# Tuning an antibody Fv against cystathionine beta-lyase

The target is cystathionine beta-lyase from Bacteroidota, possibly just one domain of it: MIKKVAYQSDEYIQLLDLRNRILRIPLGMDIQDDPLHEEVNDLHFGYFEGDQIIGTLILRDIGNQTFKMRQVAVSDHAQGKGIGQKMVHFSEKYAQEKNFKQIELNARDVAIPFYEKLGYQKIGNPFEEVSIIHYKMIKTL

The starting binder is an antibody Fv: VH: EVTLKESGPALVKPTQTLTLTCTFSGFSVTASNLGMGWIRQPPGKALEWLANIFGYSLKVYNPSLKNRLTISKDTSKNQVVLTMTNMDPVDTATYYCARTRKFRFDVWGQGTMVTVSS VL: DIQMTQSPSSLSASVGDRVTITCLASEDIYKFLAWYQQKPGKAPKLLIYAADNLESGVPSRFSGSGSGTDYTLTISSLQPEDFATYYCQQTYKLIATFGGGTKVEIK

Structure prediction before any mutation:
Amino acid sequence: MIKKVAYQSDEYIQLLDLRNRILRIPLGMDIQDDPLHEEVNDLHFGYFEGDQIIGTLILRDIGNQTFKMRQVAVSDHAQGKGIGQKMVHFSEKYAQEKNFKQIELNARDVAIPFYEKLGYQKIGNPFEEVSIIHYKMIKTL
Amino acid sequence: EVTLKESGPALVKPTQTLTLTCTFSGFSVTASNLGMGWIRQPPGKALEWLANIFGYSLKVYNPSLKNRLTISKDTSKNQVVLTMTNMDPVDTATYYCARTRKFRFDVWGQGTMVTVSS
Amino acid sequence: DIQMTQSPSSLSASVGDRVTITCLASEDIYKFLAWYQQKPGKAPKLLIYAADNLESGVPSRFSGSGSGTDYTLTISSLQPEDFATYYCQQTYKLIATFGGGTKVEIK
């Protein structure tokens, strides 16, 4: 079940723990060092299996009827079950219901095939973020 | 009934590593929505937060002390452990463990006094 | 990081007085603020969370208010057992910070 997670709720703690395990620890980084206070007005979504979070993403309104999708993470134990695809699909439906026209994201090089399969297209030149090559990708809804 | 109890040495020499253990009962730290923290208070001075541990991997440290602190939990023993390296006389304080809920400390241990001197 | 400034650092008041303690944050904390009471020789006790929510078991004479950067703890009718030091804490960031404390002395 995918649901909206309030900033600093108990579910928000689970969301941060998942992001740390999936997105930060493998890079030798710590979620504590992220500018988390800038996320207070973002939309946080968690995919829950029972009481456990197994997937997460953020939608940020960046103007011009565009959401920026950020911090997509799926639990290692839930890999290969299409959880990432379900969360992206949910975020697209949510955006359409809110009259948003498009979603953009910054994909790590290895994630590009995943987003291309879901209808996202690379735009512009690659760039480096946290010492990893990224591409901006966009999908018109 | 929720209880927390700090244990560790009352006296530590300068440069030594302090290890403090918080033993708790009446709840489980395996619950992913609960956390534990450490706060210290030098004699006659204000509270100073040291570290929190939430869920499975989320550890948060006071930035001014981050390179000296390690927090961990042992779910099999209902314990949270704080390690602080390179102790100095200015680190003399009462050390509290506390349960966190939504980033606040709703239950506190009684505290343990740690003196750092030769 | 968010600095918390409490005022006054100490005060003396009589039983029955209305006491007000102020906590100022260095930036907006969106009501993510807690208040603690600490009696001599004892651990702190949570009084108020989210700026204005009274913790279970705390007497109704305690109340919190404020928004943005400015927050207030009020004791509507000071009692002898309210002799203590009071601390605020911002709960907005993962990195917790406490105010310097306000010592309340009963005349």

Binder residues are labelled HC (heavy chain) or LC (light chain), and unlabelled residues belong to the target. Numbering runs sequentially along each chain, not by an antibody scheme.

The site includes a loop, Tyr7 to Ser9, leading into a helical stretch where acidic Asp10, Glu11 and Asp17 mix with hydrophobic Ile13 and Leu16. Ile31, Gln32, His37 and Val40 add further helical surface. All structures and outcomes here are computed predictions, and none has been checked by experiment.

## The heavy-chain loops H3 and H2

The starting sequence is our first working design, the best so far, on which a variant is built and against which it is judged. The sequence containing HC Phe103Met is predicted to bind the target more loosely. The mutation trades an aromatic ring in CDR-H3 for a flexible side chain. Neither design can be placed reliably on the target, so contacts cannot explain the drop.

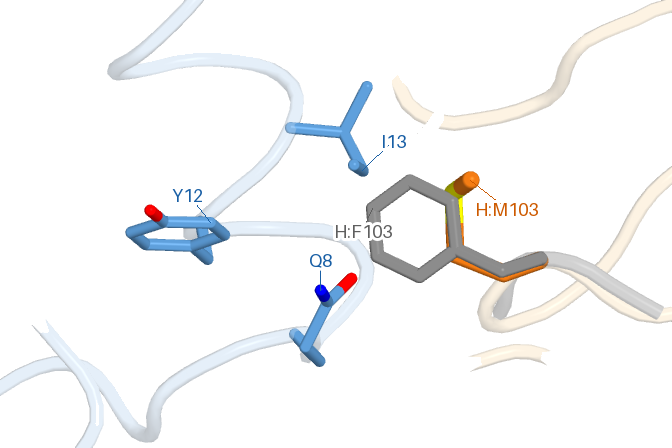
HC Phe103Met is shown with the old side chain in gray, the new one in orange, and target Gln8, Tyr12 and Ile13 in blue. Throughout, dashed lines are the polar contacts of just the one model drawn; only those that persist from model to model count as bonds in the text.

For HC Leu58His with HC Arg101Asn, the model points to impaired binding. The first makes a CDR-H2 position more polar, and the second removes a positive charge from CDR-H3. The binding geometry is still uncertain, and neither mutation is kept.

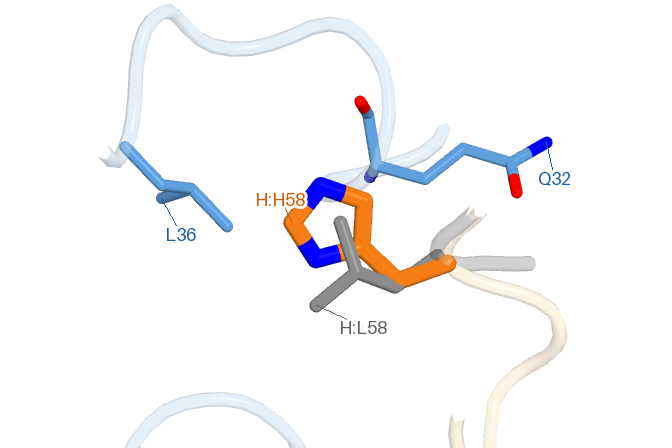
HC Leu58His is shown with target Gln32 and Leu36, the old binder superimposed on the new pose.

## The light-chain loops L1 and L3

For the variant with LC Phe32Asn and LC Thr91Leu, the predicted affinity declines. CDR-L1 loses a ring, while CDR-L3 exchanges a small polar side chain for a larger hydrophobic one. There are no dependable contacts to interpret, and the pair is set aside.

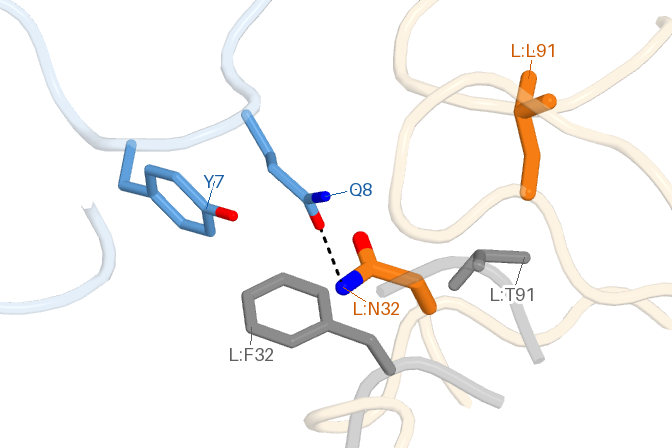
LC Phe32Asn and LC Thr91Leu are shown with target Tyr7 and Gln8.

All told, the variant pairing LC Phe32Asn with LC Tyr92Leu is expected to bind about as well as the working design, which stays. Leucine in CDR-L3 might offset a cost of the asparagine, or both might be neutral; the unsettled structures cannot tell us.

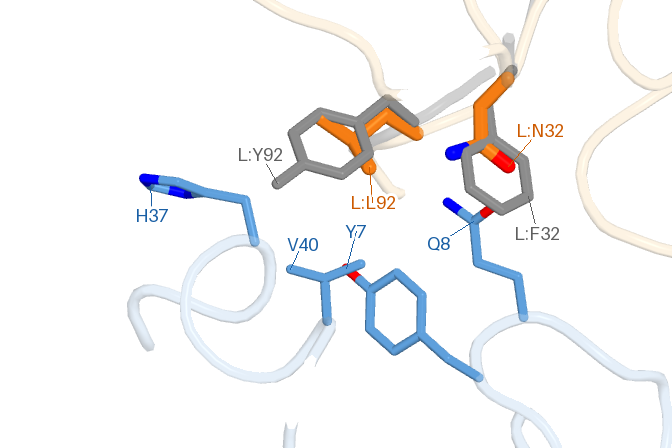
LC Tyr92Leu and LC Phe32Asn are shown with target Tyr7, Gln8, His37 and Val40.

The complex with the binder bearing LC Phe32His is predicted to be looser than with the working design. This lone mutation suggests that phenylalanine suits the position better than a smaller, more polar ring, although there is no trustworthy pose to show why.

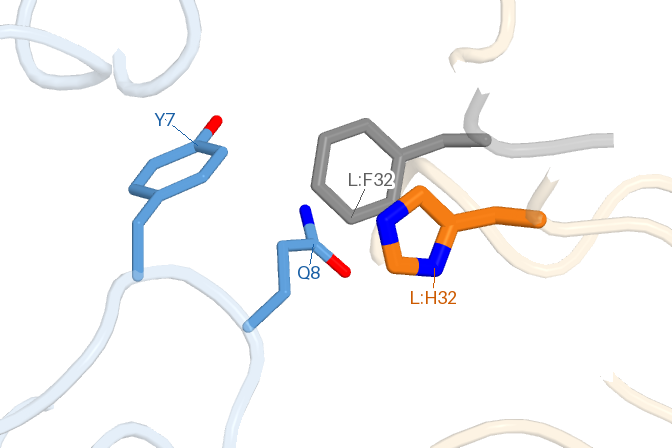
LC Phe32His is shown with target Tyr7 and Gln8.

The sequence containing LC Tyr92Phe is predicted to bind far more tightly, and it becomes the working design. The Fv, previously hard to place, now takes up a definite position. The ring of LC Phe92 rests against Tyr7, His37 and Val40, and its backbone hydrogen-bonds to Gln8. Only a hydroxyl has been removed, so this patch probably prefers a ring with a nonpolar tip, which needs less room and no hydrogen-bond partner.

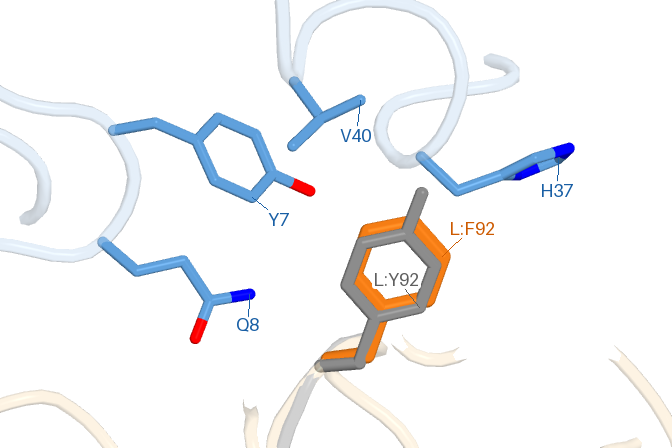
LC Tyr92Phe is shown with target Tyr7, Gln8, His37 and Val40.

## Where the chains meet at Gln8

Modelling HC Phe103Val with LC Phe92Tyr gives greatly impaired binding, so both phenylalanines stay. HC Phe103 lies against Gln8, Tyr12 and Ile13, whereas the shorter valine makes no lasting contact. LC Tyr92 keeps the backbone bond to Gln8 but leans on that residue instead of Tyr7, His37 and Val40.

The changes spread: LC Tyr30 leaves Val40, LC Phe32 leaves Tyr7, and LC Lys93 leaves His37. New hydrogen bonds, from the HC Leu58 backbone to Asp17 and from HC Lys102 to Gln8, apparently fail to compensate. Restoring the tyrosine could explain much of the loss, so the valine's own cost is unknown.

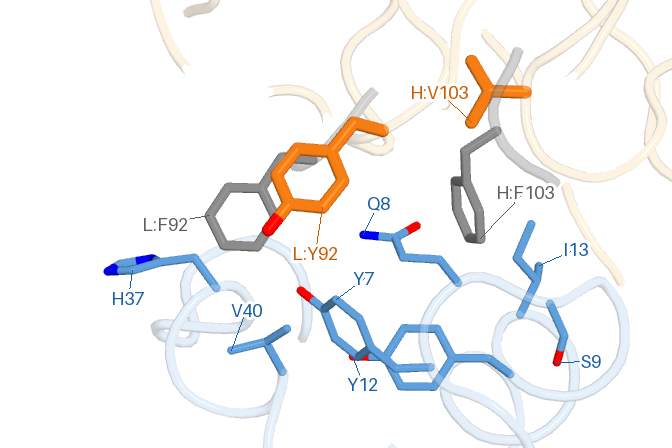
LC Phe92Tyr and HC Phe103Val are shown with target Tyr7, Gln8, Ser9, Tyr12, Ile13, His37 and Val40.

## Along the helix from Asp10 to Arg21

For the variant with HC Gly35Arg and HC Leu58Ile, the computed affinity improves, and both mutations join the working design. In CDR-H1, glycine only grazes Ile13, while arginine reaches Asp10, packing against it and forming a salt bridge. In CDR-H2, isoleucine keeps leucine's contacts with Leu16 and Ile31 and adds Asp17 and Asn20. HC Ser32 and HC Asn33 both lose touch with Gln14. Charge pairing and broader packing plausibly outweigh that loss, but their shares cannot be separated.

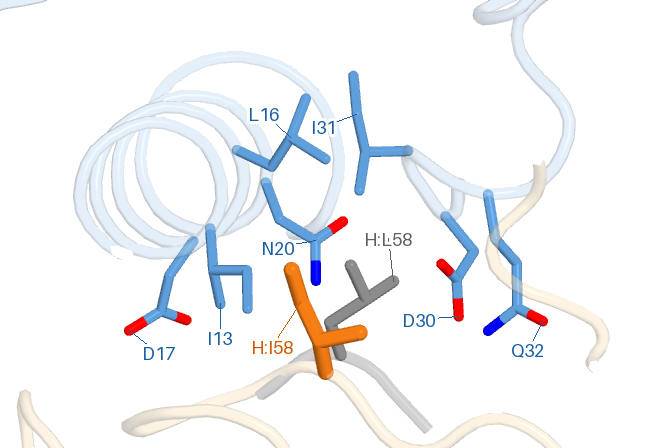
HC Leu58Ile is shown with target Ile13, Leu16, Asp17, Asn20, Asp30, Ile31 and Gln32.

With HC Ser57Asn and LC Tyr30Trp, the complex is expected to be far looser than with the working design. Beforehand, HC Ser57 hydrogen-bonds to Asp17 through both backbone and side chain, also bonds to Asn20, and sits against Arg21, while LC Tyr30 in CDR-L1 covers Val40. Afterwards, the Fv has no well-defined position. Both replacements are larger, so either may crowd a close fit, and neither is kept.

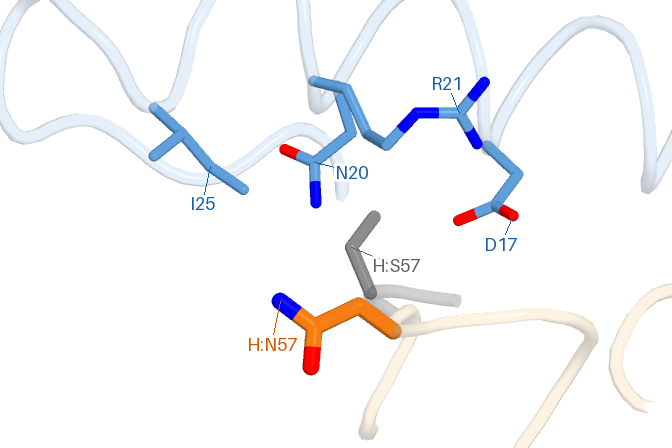
HC Ser57Asn is shown with target Asp17, Asn20, Arg21 and Ile25.

The sequence containing HC Ile58Tyr is predicted to bind much more loosely. Isoleucine nestles among Leu16, Asp17, Asn20 and Ile31, but with tyrosine no reliable arrangement emerges. A long, rigid ring is probably too much for this space, and isoleucine stays.

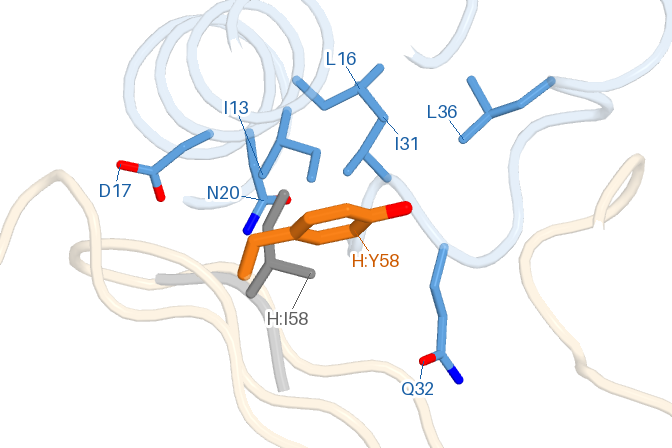
HC Ile58Tyr is shown with target Ile13, Leu16, Asp17, Asn20, Ile31, Gln32 and Leu36.

## CDR-L3 beside His37

For LC Phe92Tyr with LC Lys93Asn, the model indicates impaired binding, and the pair is dropped. Tyrosine retains the backbone bond to Gln8 and the contact with His37, and even hydrogen-bonds to the His37 backbone, but it gives up Tyr7 and Val40. Asparagine loses lysine's packing against His37 and merely brushes Gln8. The added hydrogen bond seems not to repay the lost packing.

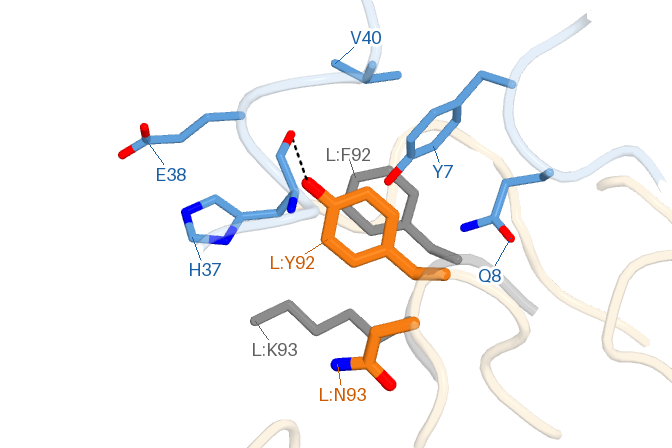
LC Phe92Tyr and LC Lys93Asn are shown with target Tyr7, Gln8, His37, Glu38 and Val40.

## CDR-H3 and CDR-H1 around Asp10

For the HC Arg101Lys variant, the predicted affinity holds about steady, and arginine remains. Both side chains are positive and only skim Asp10, which may be why the exchange matters little.

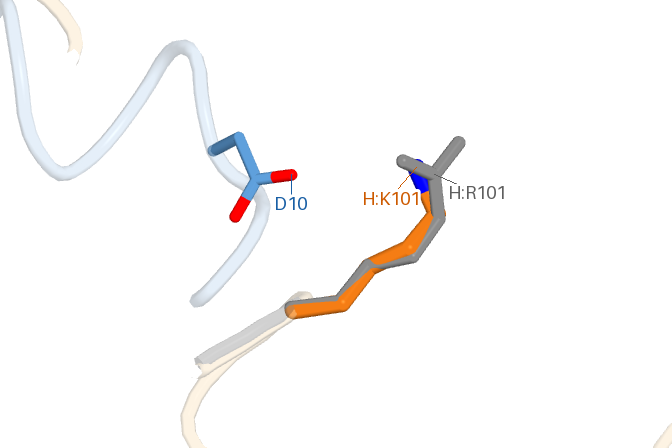
HC Arg101Lys is shown with target Asp10.

Overall, the variant with HC Asn33Tyr and HC Phe103Trp is computed to bind far more weakly and is not carried forward. HC Asn33 has no stable partner, whereas tyrosine packs against Gln14 and hydrogen-bonds to it and to the Asp51 backbone. Tryptophan keeps phenylalanine's contacts with Gln8 and Tyr12 but exchanges Ile13 for Tyr7.

Elsewhere, LC Phe92 loses Tyr7, LC Tyr30 loses Val40, and HC Lys102 loses its backbone bond to Asp10, although that lysine gains Gln8 and LC Phe32 gains Val40. The bulky tryptophan may be displacing the light chain, but the tyrosine could also contribute.

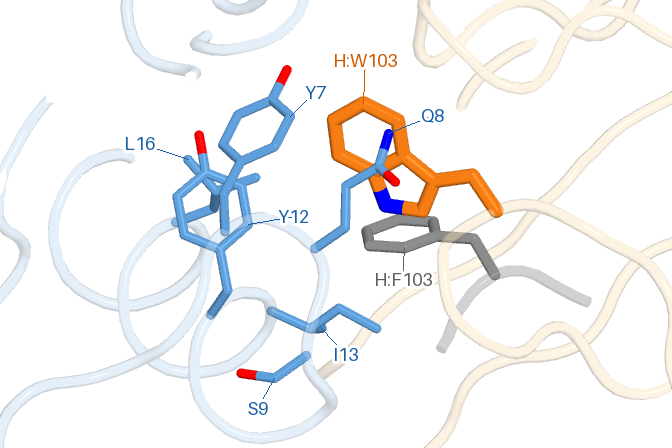
HC Phe103Trp is shown with target Tyr7, Gln8, Ser9, Tyr12, Ile13 and Leu16.

The complex with the binder bearing HC Lys102Asp and HC Phe103Leu is predicted to be far tighter, making this the working design. Aspartate keeps lysine's backbone bond to Asp10, packs against Ser9, and adds a hydrogen bond to the Asp10 backbone. It also brings negative charge close to Asp10 and Glu11, normally a penalty. Backbone amides at the start of a helix often welcome a carboxylate, which may compensate here.

Leucine holds Gln8 and Ile13 while releasing Tyr12. Meanwhile, LC Phe92 gains a backbone bond to Tyr7, LC Leu94 moves from Gln32 to Leu16, HC Ile58 leaves Ile31, and LC Thr91 loses its backbone bond to Gln8. The interface appears to resettle, and neither mutation can take the credit alone.

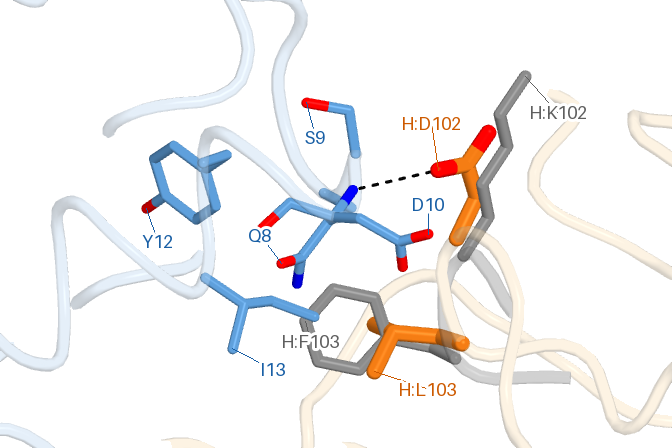
HC Lys102Asp and HC Phe103Leu are shown with target Gln8, Ser9, Asp10, Tyr12 and Ile13.

The sequence containing HC Arg35Tyr and HC Leu103Tyr is expected to bind more loosely, so the working design stands. HC Tyr35 touches Asp10 and Ile13 and bonds to the Asp10 backbone, but the salt bridge is gone. HC Tyr103 keeps leucine's partners and adds a hydrogen bond to Gln8.

HC Ile58 regains Ile31, LC Thr91 regains Gln8, and HC Val60 meets Gln32, while LC Phe92 loses its backbone bond to Tyr7 and LC Leu94 leaves Leu16. The missing charge pair or the extra bulk in CDR-H3 could account for the decline.

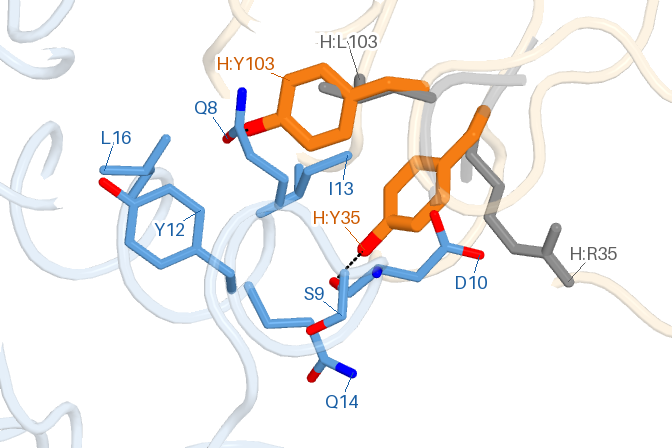
HC Leu103Tyr and HC Arg35Tyr are shown with target Gln8, Ser9, Asp10, Tyr12, Ile13, Gln14 and Leu16.

## The whole interface

The best design overall, predicted to bind far better than the start, carries HC Gly35Arg, HC Leu58Ile, HC Lys102Asp, HC Phe103Leu and LC Tyr92Phe: VH: EVTLKESGPALVKPTQTLTLTCTFSGFSVTASNLRMGWIRQPPGKALEWLANIFGYSIKVYNPSLKNRLTISKDTSKNQVVLTMTNMDPVDTATYYCARTRDLRFDVWGQGTMVTVSS VL: DIQMTQSPSSLSASVGDRVTITCLASEDIYKFLAWYQQKPGKAPKLLIYAADNLESGVPSRFSGSGSGTDYTLTISSLQPEDFATYYCQQTFKLIATFGGGTKVEIK

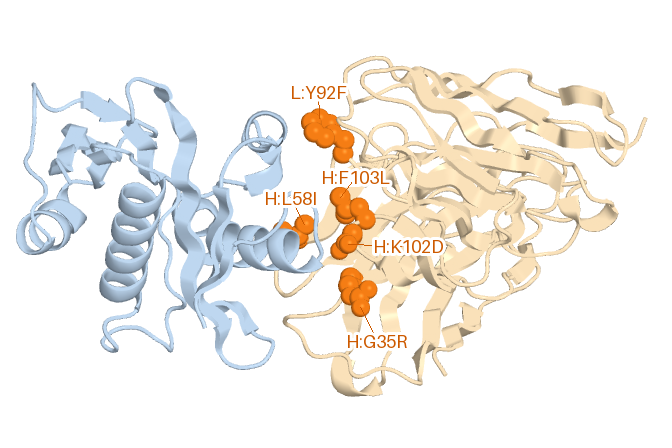
The final complex is shown with the target in pale blue, the binder in pale orange, and side chains that differ from the start as orange spheres.

The predictions most clearly favor phenylalanine at LC 92, a nonpolar ring against Tyr7, His37 and Val40, supported by aromatic LC Tyr30 and LC Phe32. Along the helix, they favor a branched aliphatic residue at HC 58 against Leu16, beside a small hydrogen-bonding serine at HC 57 facing Asp17 and Asn20. Around Asp10, they favor arginine at HC 35 for the salt bridge, aspartate at HC 102 for the target's backbone, and leucine at HC 103 against Gln8 and Ile13. Many of these preferences rest on paired mutations.

Single mutations argue against tyrosine at LC 92 or HC 58, histidine at LC 32, and methionine at HC 103. Paired ones suggest, less firmly, avoiding valine, tryptophan or tyrosine at HC 103 and larger residues at HC 57 or LC 30. Extra hydrogen bonds do not appear to help predicted binding when they come at the expense of the light chain's hold on Tyr7.